A nanobody against a Pseudomonas ImpA N-terminal domain-containing protein

The starting design is a 123-residue nanobody (VHH) that sits against a mostly helical face of an ImpA N-terminal domain-containing protein from Pseudomonas, using CDR2, CDR3 and part of its framework. Both the structures and the binding outcomes described here come from prediction, and none has been measured in an assay.

Target sequence: MSEVEGLITRLQQCADGFRLGHDVEAAMTMVQLIEAAQAVIDSAAPEQRQDWEALLGLMFECQQGQNWLALADYLQYECVELLRCVGIR

Starting design: QVQLQESGGGLVQAGDSLRLSCAASGRIDNIKAIGWFRQAPGKEREFVAASSDRSDVADSVKGRFTISRNNAKNTVYLQMNSLKPEDTAVYYCVALVAVYFGNGGTYRLPLYWGQGTQVTVSS

Modelled complex:
């Protein structure tokens, strides 16, 4: 639970990095956070794992299109919400 | 698969300069960004600098460290000026690489890490 809460805080800080224009630093940090989030999601229900894979696809499209503000929104809201749902179980 | 080889580390005195090099080889056409992290003893790895279409340098070393690259040699450089004892760390070259995985069209952006090179700055 506190491990998931720490991850959520770092995801929100990473989203702030994108919004502040530190997109290269934030993009590299995001990979570490996504790897940590993946470890949490690996124990989740199949539908939550499927939702996570769809979300990763959306975030990759943002990164490829350099849509940093949309990417920040996915990190701060969709990623965090999914992790909170997994953490309750 | 991307391979990263760092060089240029060493022992220097405060105020000195060092230049680190990182040569990338393998499947380098998918590298989206390449740069440097460092890890001091007992601390977490921290971002130092990276280059893509743009360059970012961590606030803690801004003005002292500069990142550059030679695309013809697939090499990235970290110029470290006015070194301080707190810059003592293992410096890792890191590449952000786009990789396509999975049957459903899942994309990943893993980090590839070099072996690290030690930089020690004495008083």
């Amino acid at each position: 639970m506190s491990e998931v809460e720490g991850l959520i805080t770092r995801l929100q800080q990473c989203a702030d990095g994108f919004r502040l224009g530190h997109d290269v630093e934030a993009a590299m940090t995001m990979v570490q956070l996504i790897e940590a989030a993946q470890a949490v999601i690996d124990s989740a229900a199949p539908e939550q794992r499927q939702d996570w894979e769809a979300l990763l696809g959306l975030m990759f499209e943002c990164q490829q299109g350099q849509n940093w503000l949309a990417l920040a929104d996915y990190l701060q809201y969709e990623c965090v919400e999914l992790l909170r749902c997994v953490g309750i179980r | 698969q991307v391979q990263l080889q760092e060089s240029g580390g060493g022992l220097v005195q405060a105020g000195d300069s060092l230049r680190l090099s990182c040569a990338a080889s393998g499947r380098i056409d998918n590298i989206k960004a390449i740069g440097w992290f460092r890890q001091a003893p007992g601390k977490e790895r921290e971002f130092v600098a990276a280059s893509s279409d743009r360059s970012d340098v961590a606030d803690s070393v801004k003005g002292r460290f500069t990142i550059s690259r030679n695309n013809a040699k697939n090499t990235v450089y970290l110029q470290m000026n006015s070194l301080k004892p707190e810059d003592t760390a293992v410096y890792y070259c890191v590449a952000l690489v786009a990789v396509y995985f999975g049957n459903g069209g899942t994309y990943r952006l893993p980090l590839y890490w070099g072996q690290g090179t030690q930089v020690t700055v004495s008083s």

Residues are numbered sequentially along each chain, not by an antibody scheme. The binder's F37, A50 and L96 and L111 gather around the target's M28, and the two leucines also reach the target's V31. Framework F47 rests against the target's E25. In CDR2, D53 hydrogen-bonds to the target's Q66, R54 forms a salt bridge with the target's D23, and D56 lies along the target's H22, V24 and E25, hydrogen-bonding to the backbone of the latter two. In CDR3, Y107 meets the target's F60 and L109 its Q63.

Each round makes one or more swaps in the incumbent, the best design so far, and is judged against it.

Round 1 swaps K32→E in CDR1, which is expected to hurt. The lysine has no consistent partner on the target, and with glutamate the binder cannot be placed reliably. The contacts do not explain why the charge reversal costs anything here.

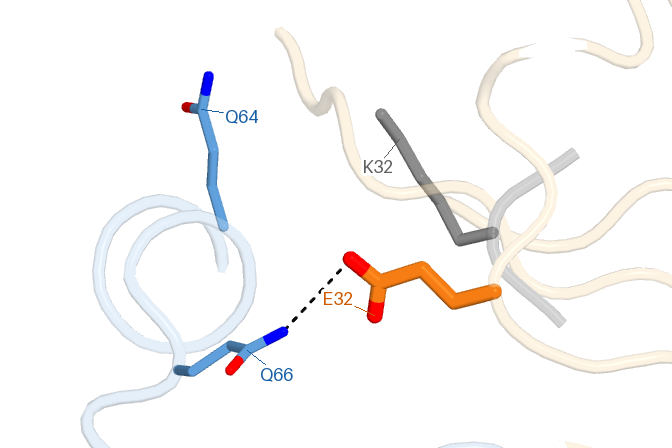
The K32→E swap near the target's Q64 and Q66, with the old side chain in gray, the new one in orange and target residues in blue. These views use one predicted model apiece and draw its polar contacts as dashes; the text follows the consensus of the predictions, so the two can differ.

Round 2 pairs D53→H in CDR2 with T106→R in CDR3, and predicted affinity decreases. The aspartate had a hydrogen bond to the target's Q66, while the threonine only grazed the target's E53. The variant's position on the target is uncertain, so it is unclear whether histidine keeps that bond or which swap is responsible.

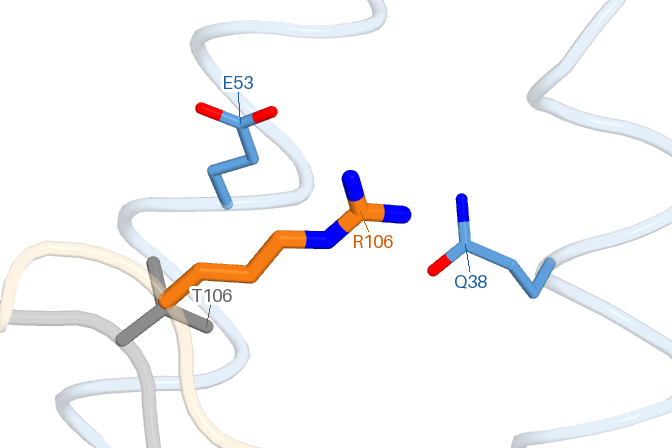
The T106→R swap with the target's Q38 and E53.

In round 3, I34→L in CDR1 and V57→Y in CDR2 are predicted to destabilize the complex severely. The isoleucine sits at the fringe of the target's M28, and the valine makes no lasting contact. No dependable pose emerges. Either swap might disturb how the binder supports its loops, but that is conjecture.

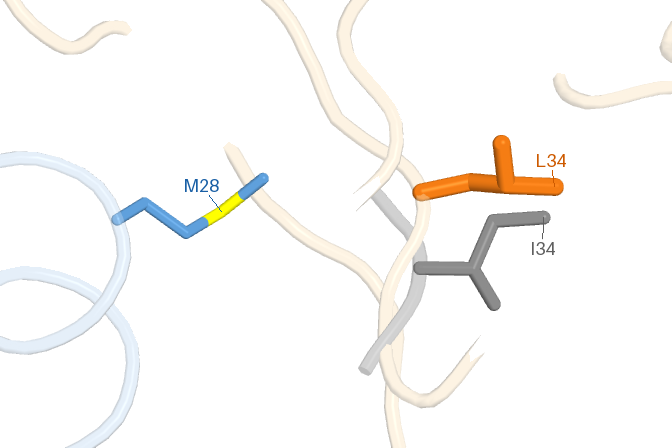
The I34→L swap beside the target's M28.

Round 4 combines V57→Y with T106→R, and predicted affinity falls sharply. Both put a large side chain where a small, branched one had little or nothing to do with the target. The binding mode is again unresolved.

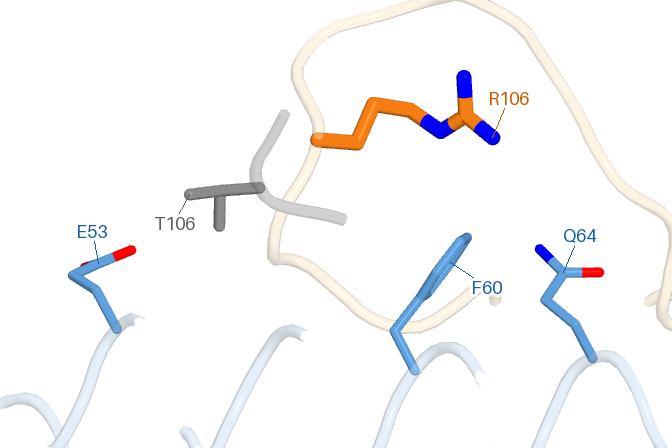
The T106→R swap with the target's E53, F60 and Q64.

Round 5 makes T106→R alone, and it is expected to hurt. Arginine near the target's E53 might look like a ready salt bridge, but no trustworthy pose supports one. The loss is smaller than in round 4, which suggests that V57→Y adds a cost of its own there.

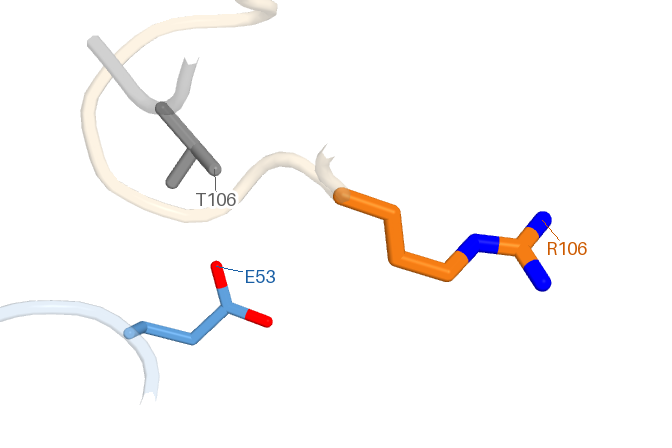
The T106→R swap near the target's E53, with the variant laid onto the earlier design's pose.

With D53→E and L111→M, round 6 brings a large decrease in predicted affinity. The aspartate bonded to the target's Q66, and the leucine covered the target's M28 and V31. Both replacements keep the general chemistry but are longer and more flexible, which may spoil a close fit. The variant cannot be placed with confidence, and the two effects cannot be separated.

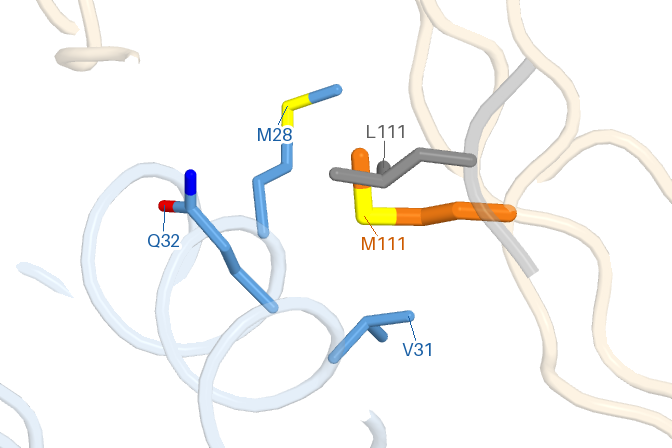
The L111→M swap among the target's M28, V31 and Q32.

Round 7 tries L96→Q and P110→E in CDR3, leaving predicted affinity essentially unchanged. Glutamine keeps the leucine's contact with the target's M28, gives up V31 and hydrogen-bonds to the backbone of the target's A27. Glutamate, like the proline, only brushes the target's V31, and it also comes near E35. A polar bond may be offsetting lost hydrophobic contact. The starting design remains the incumbent.

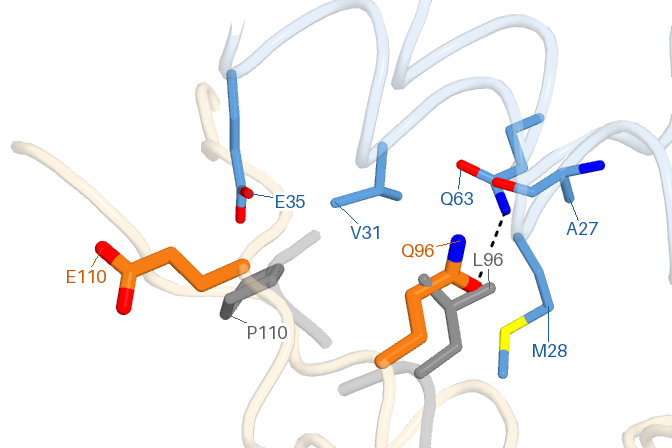
The L96→Q and P110→E swaps with the target's A27, M28, V31, E35 and Q63.

Round 8 makes R54→K and P110→A, which together are predicted to stabilize the complex greatly. Lysine retains the salt bridge to the target's D23 and adds a hydrogen bond to the backbone of the target's G21. Alanine is as marginal to the target's V31 as proline was, but it may give CDR3 more freedom. In that loop, the backbone of G105 now bonds to the target's Q64 and R108 leans on the target's F60. Meanwhile the binder's D56 loses its hold on the target's H22 and V24. Neither swap can be credited alone, and both go into the new incumbent.

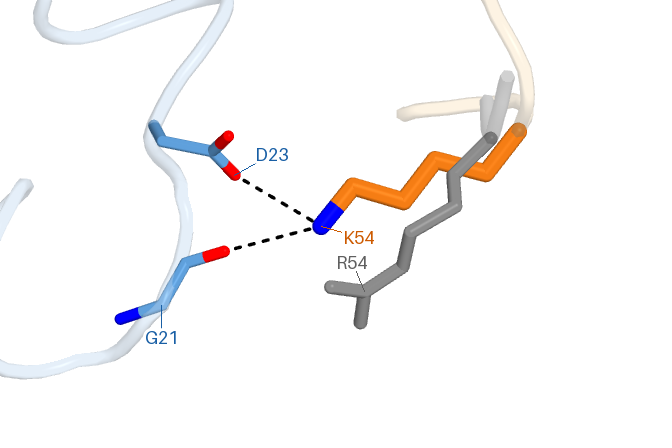
The R54→K swap with the target's G21 and D23, the old binder laid onto the new pose.

Round 9 introduces A50→M and T106→N, and the pair is expected to hurt badly. The alanine lies directly against the target's M28, where a methionine may not have room. The threonine now just skims the target's Q64. With no reliable pose for the variant, crowding is only a possible explanation.

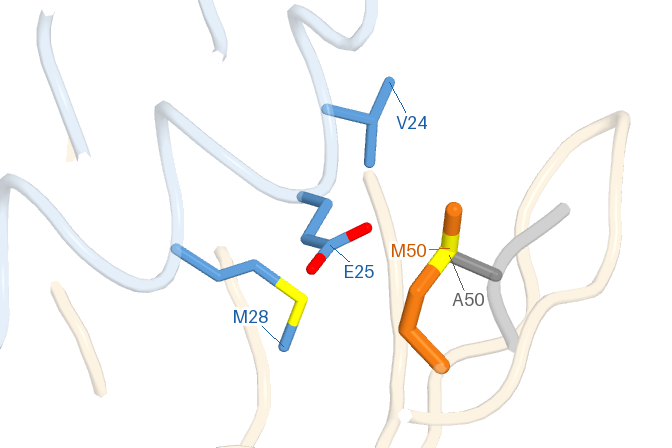
The A50→M swap with the target's V24, E25 and M28.

Round 10 swaps Y107→G, and predicted affinity increases substantially. In the incumbent the tyrosine lay against the target's Q63 and Q64, whereas glycine makes only a glancing contact with the target's F60. The G105 bond to Q64 and the R108 contact with F60 disappear, but the binder's D56 recovers the target's H22 and V24, including the backbone bond to V24. In this design the binder's A98 and Y100 cover F60, and Y100 hydrogen-bonds to Q64. A plausible reading is that glycine, through its small size or its backbone freedom, lets CDR2 and CDR3 seat well at the same time. The variant becomes the incumbent.

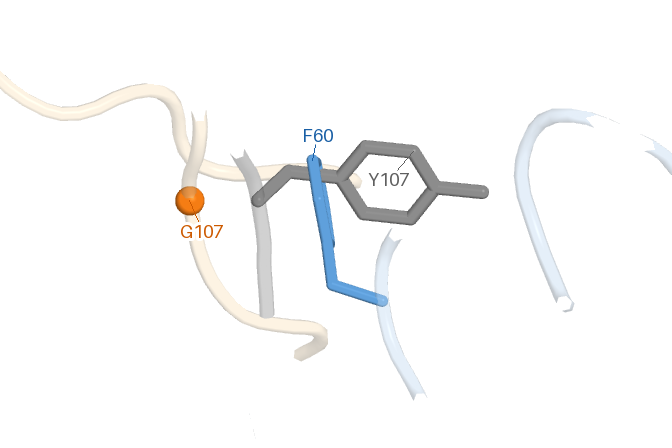
The Y107→G swap near the target's F60, with the old binder laid onto the new pose.

In round 11, G107→Y and A110→R are predicted to destabilize the complex heavily. The tyrosine settles on the target's Q64, and arginine stays at the edge of the target's V31, as alanine did. The binder's R108 returns to the target's F60 while A98 and Y100 leave it, and D56 loses contact with the target's E25. Undoing round 10 could account for the drop, so little can be said about the arginine.

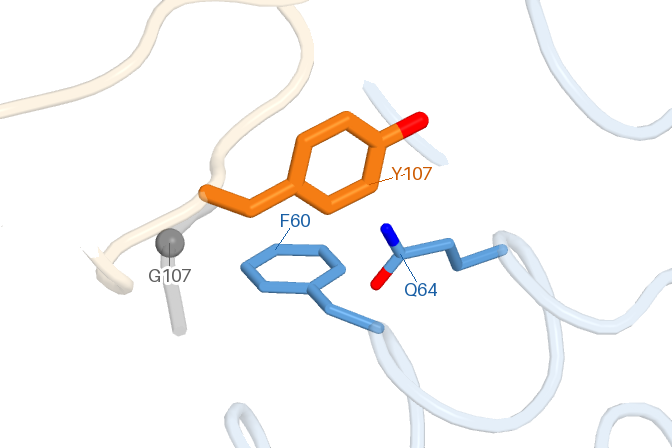
The G107→Y swap with the target's F60 and Q64.

Round 12 changes A98→R in CDR3, at a steep cost in predicted affinity. The alanine sat against the target's F60. Arginine instead hydrogen-bonds to the target's Q63 and lies along Q64, while the binder's T106 moves onto Q64 and R108 onto F60. The binder's Y100 loses both its F60 contact and its bond to Q64. The long side chain appears to displace a better arrangement, and its new bond does not make up the difference.

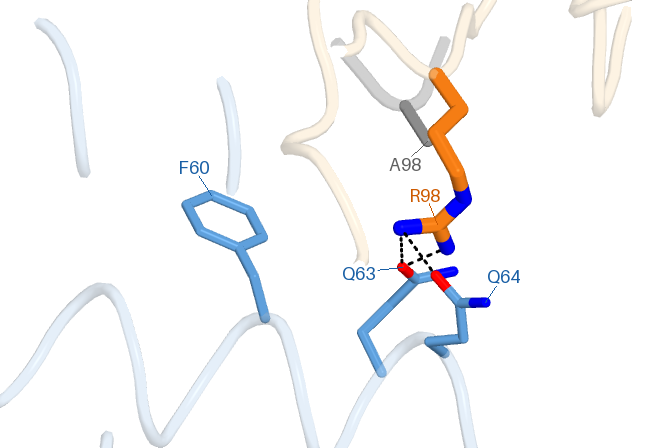
The A98→R swap with the target's F60, Q63 and Q64.

Round 13 puts I34→L together with G107→Y, and predicted affinity decreases markedly. Leucine is as peripheral to the target's M28 as isoleucine was. The tyrosine rests on the target's Q63, the binder's R108 again replaces A98 and Y100 on the target's F60, and D56 slips off the target's V24. The resemblance to round 11 points toward the tyrosine, though the leucine is not tested separately.

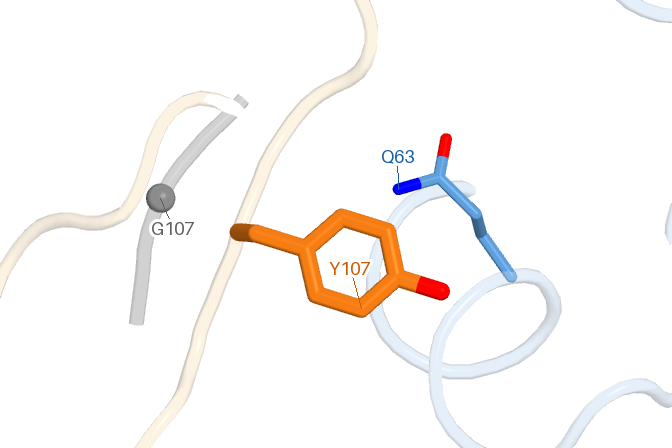
The G107→Y swap beside the target's Q63, with the old binder laid onto the new pose.

The swaps in round 14 are T106→R and G107→Y, and they are expected to hurt a great deal. The threonine lightly touched the target's G57, F60 and E61, and arginine is no more engaged, grazing G57, F60 and Q64. Tyrosine meets the target's Q64, the binder's G105 bonds to that residue through its backbone, and F101 and R108 gain contact with the target's F60. At the other end, the binder's D56 pulls away from the target's H22, V24 and E25. The added CDR3 contacts seem to come at CDR2's expense.

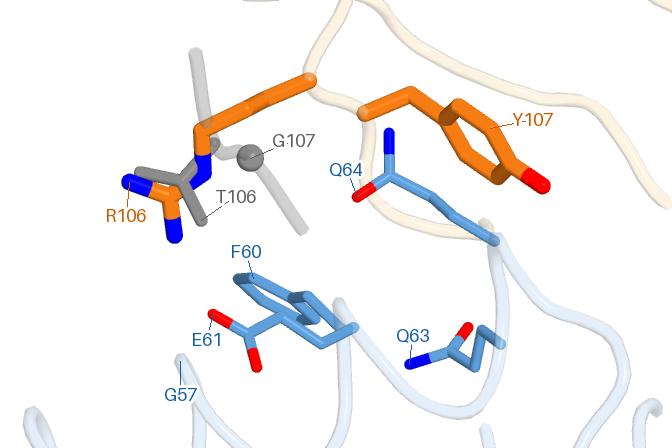
The T106→R and G107→Y swaps with the target's G57, F60, E61, Q63 and Q64.

Round 15 combines Y100→W with G107→Y, and the complex is predicted to be far less stable. Y100 covered the target's F60 and bonded to Q64, but tryptophan, which is bulkier and has no hydroxyl, finds no persistent contact. Y107 occupies the target's Q64, and the backbone of L109 gains a bond to the target's Q63. The binder's D56 loses the target's H22 and V24. Since Y100 also leaves F60 in rounds 11 and 13, the tryptophan's own share is unclear.

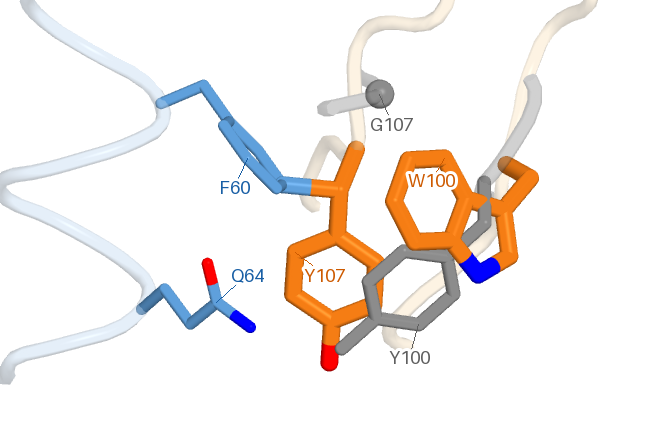
The G107→Y and Y100→W swaps with the target's F60 and Q64.

Round 16 tests G107→S, and predicted affinity drops a long way. Serine adds a hydrogen bond to the target's Q64, yet the binder's R108 moves onto the target's F60, A98 comes off it, and D56 loses contact with the target's V24 and E25. A small side chain thus causes much the same rearrangement as tyrosine. This suggests that the position needs glycine's flexibility or its complete lack of a side chain.

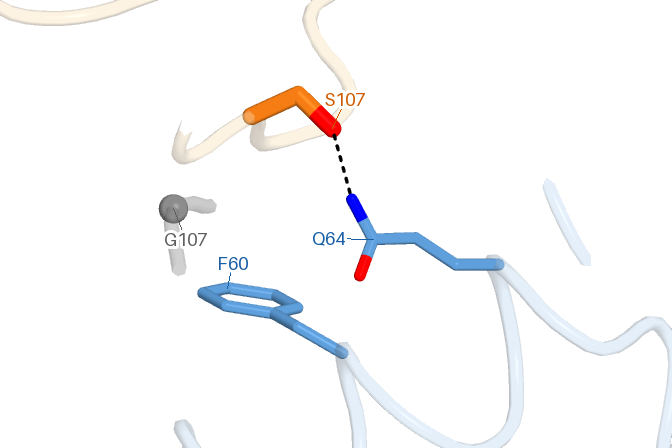
The G107→S swap with the target's F60 and Q64.

Round 17 makes K32→E and S52→G, and the combination is expected to help. Lysine only skirted the target's Q63 and Q64, whereas glutamate hydrogen-bonds to both, its carboxylate being a natural acceptor for glutamine amides. Glycine, like the serine, has little contact with the target's V24. The binder's D53 ends up near the target's D23, a potentially repulsive pairing. K32→E alone was expected to hurt in round 1, so any benefit from it probably depends on the changes made since or on S52→G. Both swaps are carried into the new incumbent.

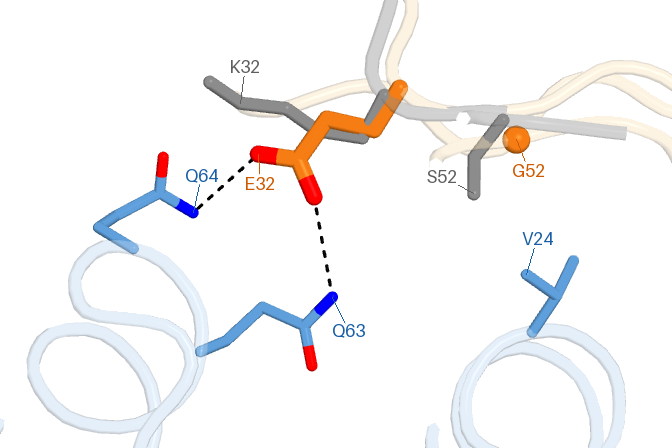
The K32→E and S52→G swaps with the target's V24, Q63 and Q64.

Round 18 swaps I34→T, with no appreciable effect on predicted affinity. Both branched side chains only graze the target's M28, so hydrophobicity here seems to contribute little. The incumbent keeps its isoleucine.

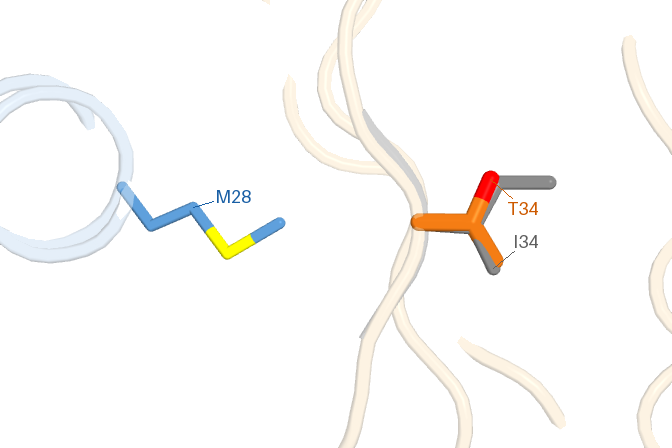
The I34→T swap beside the target's M28.

In round 19, D56→H and Y100→Q are predicted to destabilize the complex. Histidine still touches the target's H22 and E25 and hydrogen-bonds to E25, but it lacks the aspartate's V24 contact and backbone bonds. Glutamine stays on the target's F60 without the tyrosine's bond to Q64. The binder's E32 loses its bond to the target's Q63, and K54 fits less closely against the target's D23. The binder's A33 and A50 pick up V24, and D53 moves away from D23, but these changes apparently do not compensate. Either swap could be responsible.

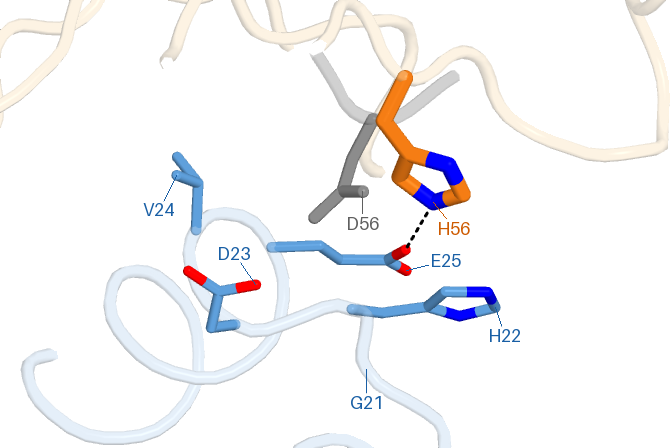
The D56→H swap with the target's G21, H22, D23, V24 and E25.

The best design overall is the incumbent from round 17, carrying K32→E, S52→G, R54→K, Y107→G and P110→A. Its interface is modelled with confidence, and its predicted affinity is far higher than that of the starting design.

Final design: QVQLQESGGGLVQAGDSLRLSCAASGRIDNIEAIGWFRQAPGKEREFVAASGDKSDVADSVKGRFTISRNNAKNTVYLQMNSLKPEDTAVYYCVALVAVYFGNGGTGRLALYWGQGTQVTVSS

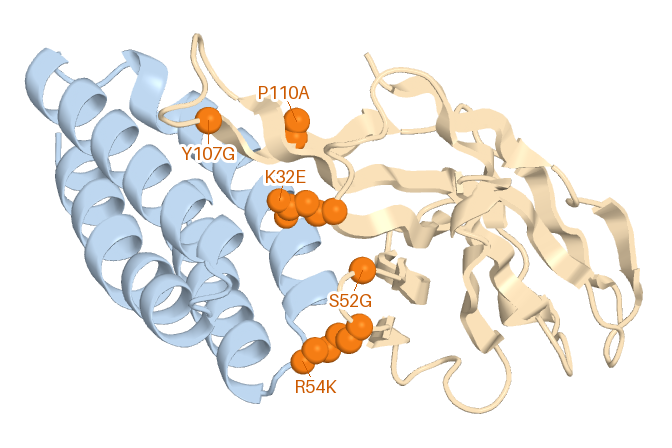
The whole final complex, with the target in pale blue, the binder in pale orange and the side chains that differ from the start as orange spheres.

Against this target, the predictions favor a binder that holds three neighboring patches at once. The target's M28, V31 and Q32 take mainly hydrophobic cover, supplied by the binder's F37, A50, V94, L96, L109 and L111, with glutamine tolerated at 96 in the one pairing tried. The target's G21 to E25 stretch suits polar partners: lysine at binder position 54 for D23 and the G21 backbone, and aspartate at 56 for the backbone of V24 and E25, with F47 alongside E25. Around the target's F60, Q63 and Q64, the favored set is a small residue at binder position 98, tyrosine at 100 and glycine at 107, with glutamate at 32 once the other retained swaps are present. The binder's R108 then forms a salt bridge with the target's E53 and lies against its L56.

The predictions argue against tyrosine or serine at binder position 107, arginine at 98 or 106 and, less directly, bulky residues at 50 or 57. They also give little reward for a new CDR3 hydrogen bond when it comes with Y100 leaving the target's F60 or, as with serine at 107, D56 loosening from the target's V24 and E25.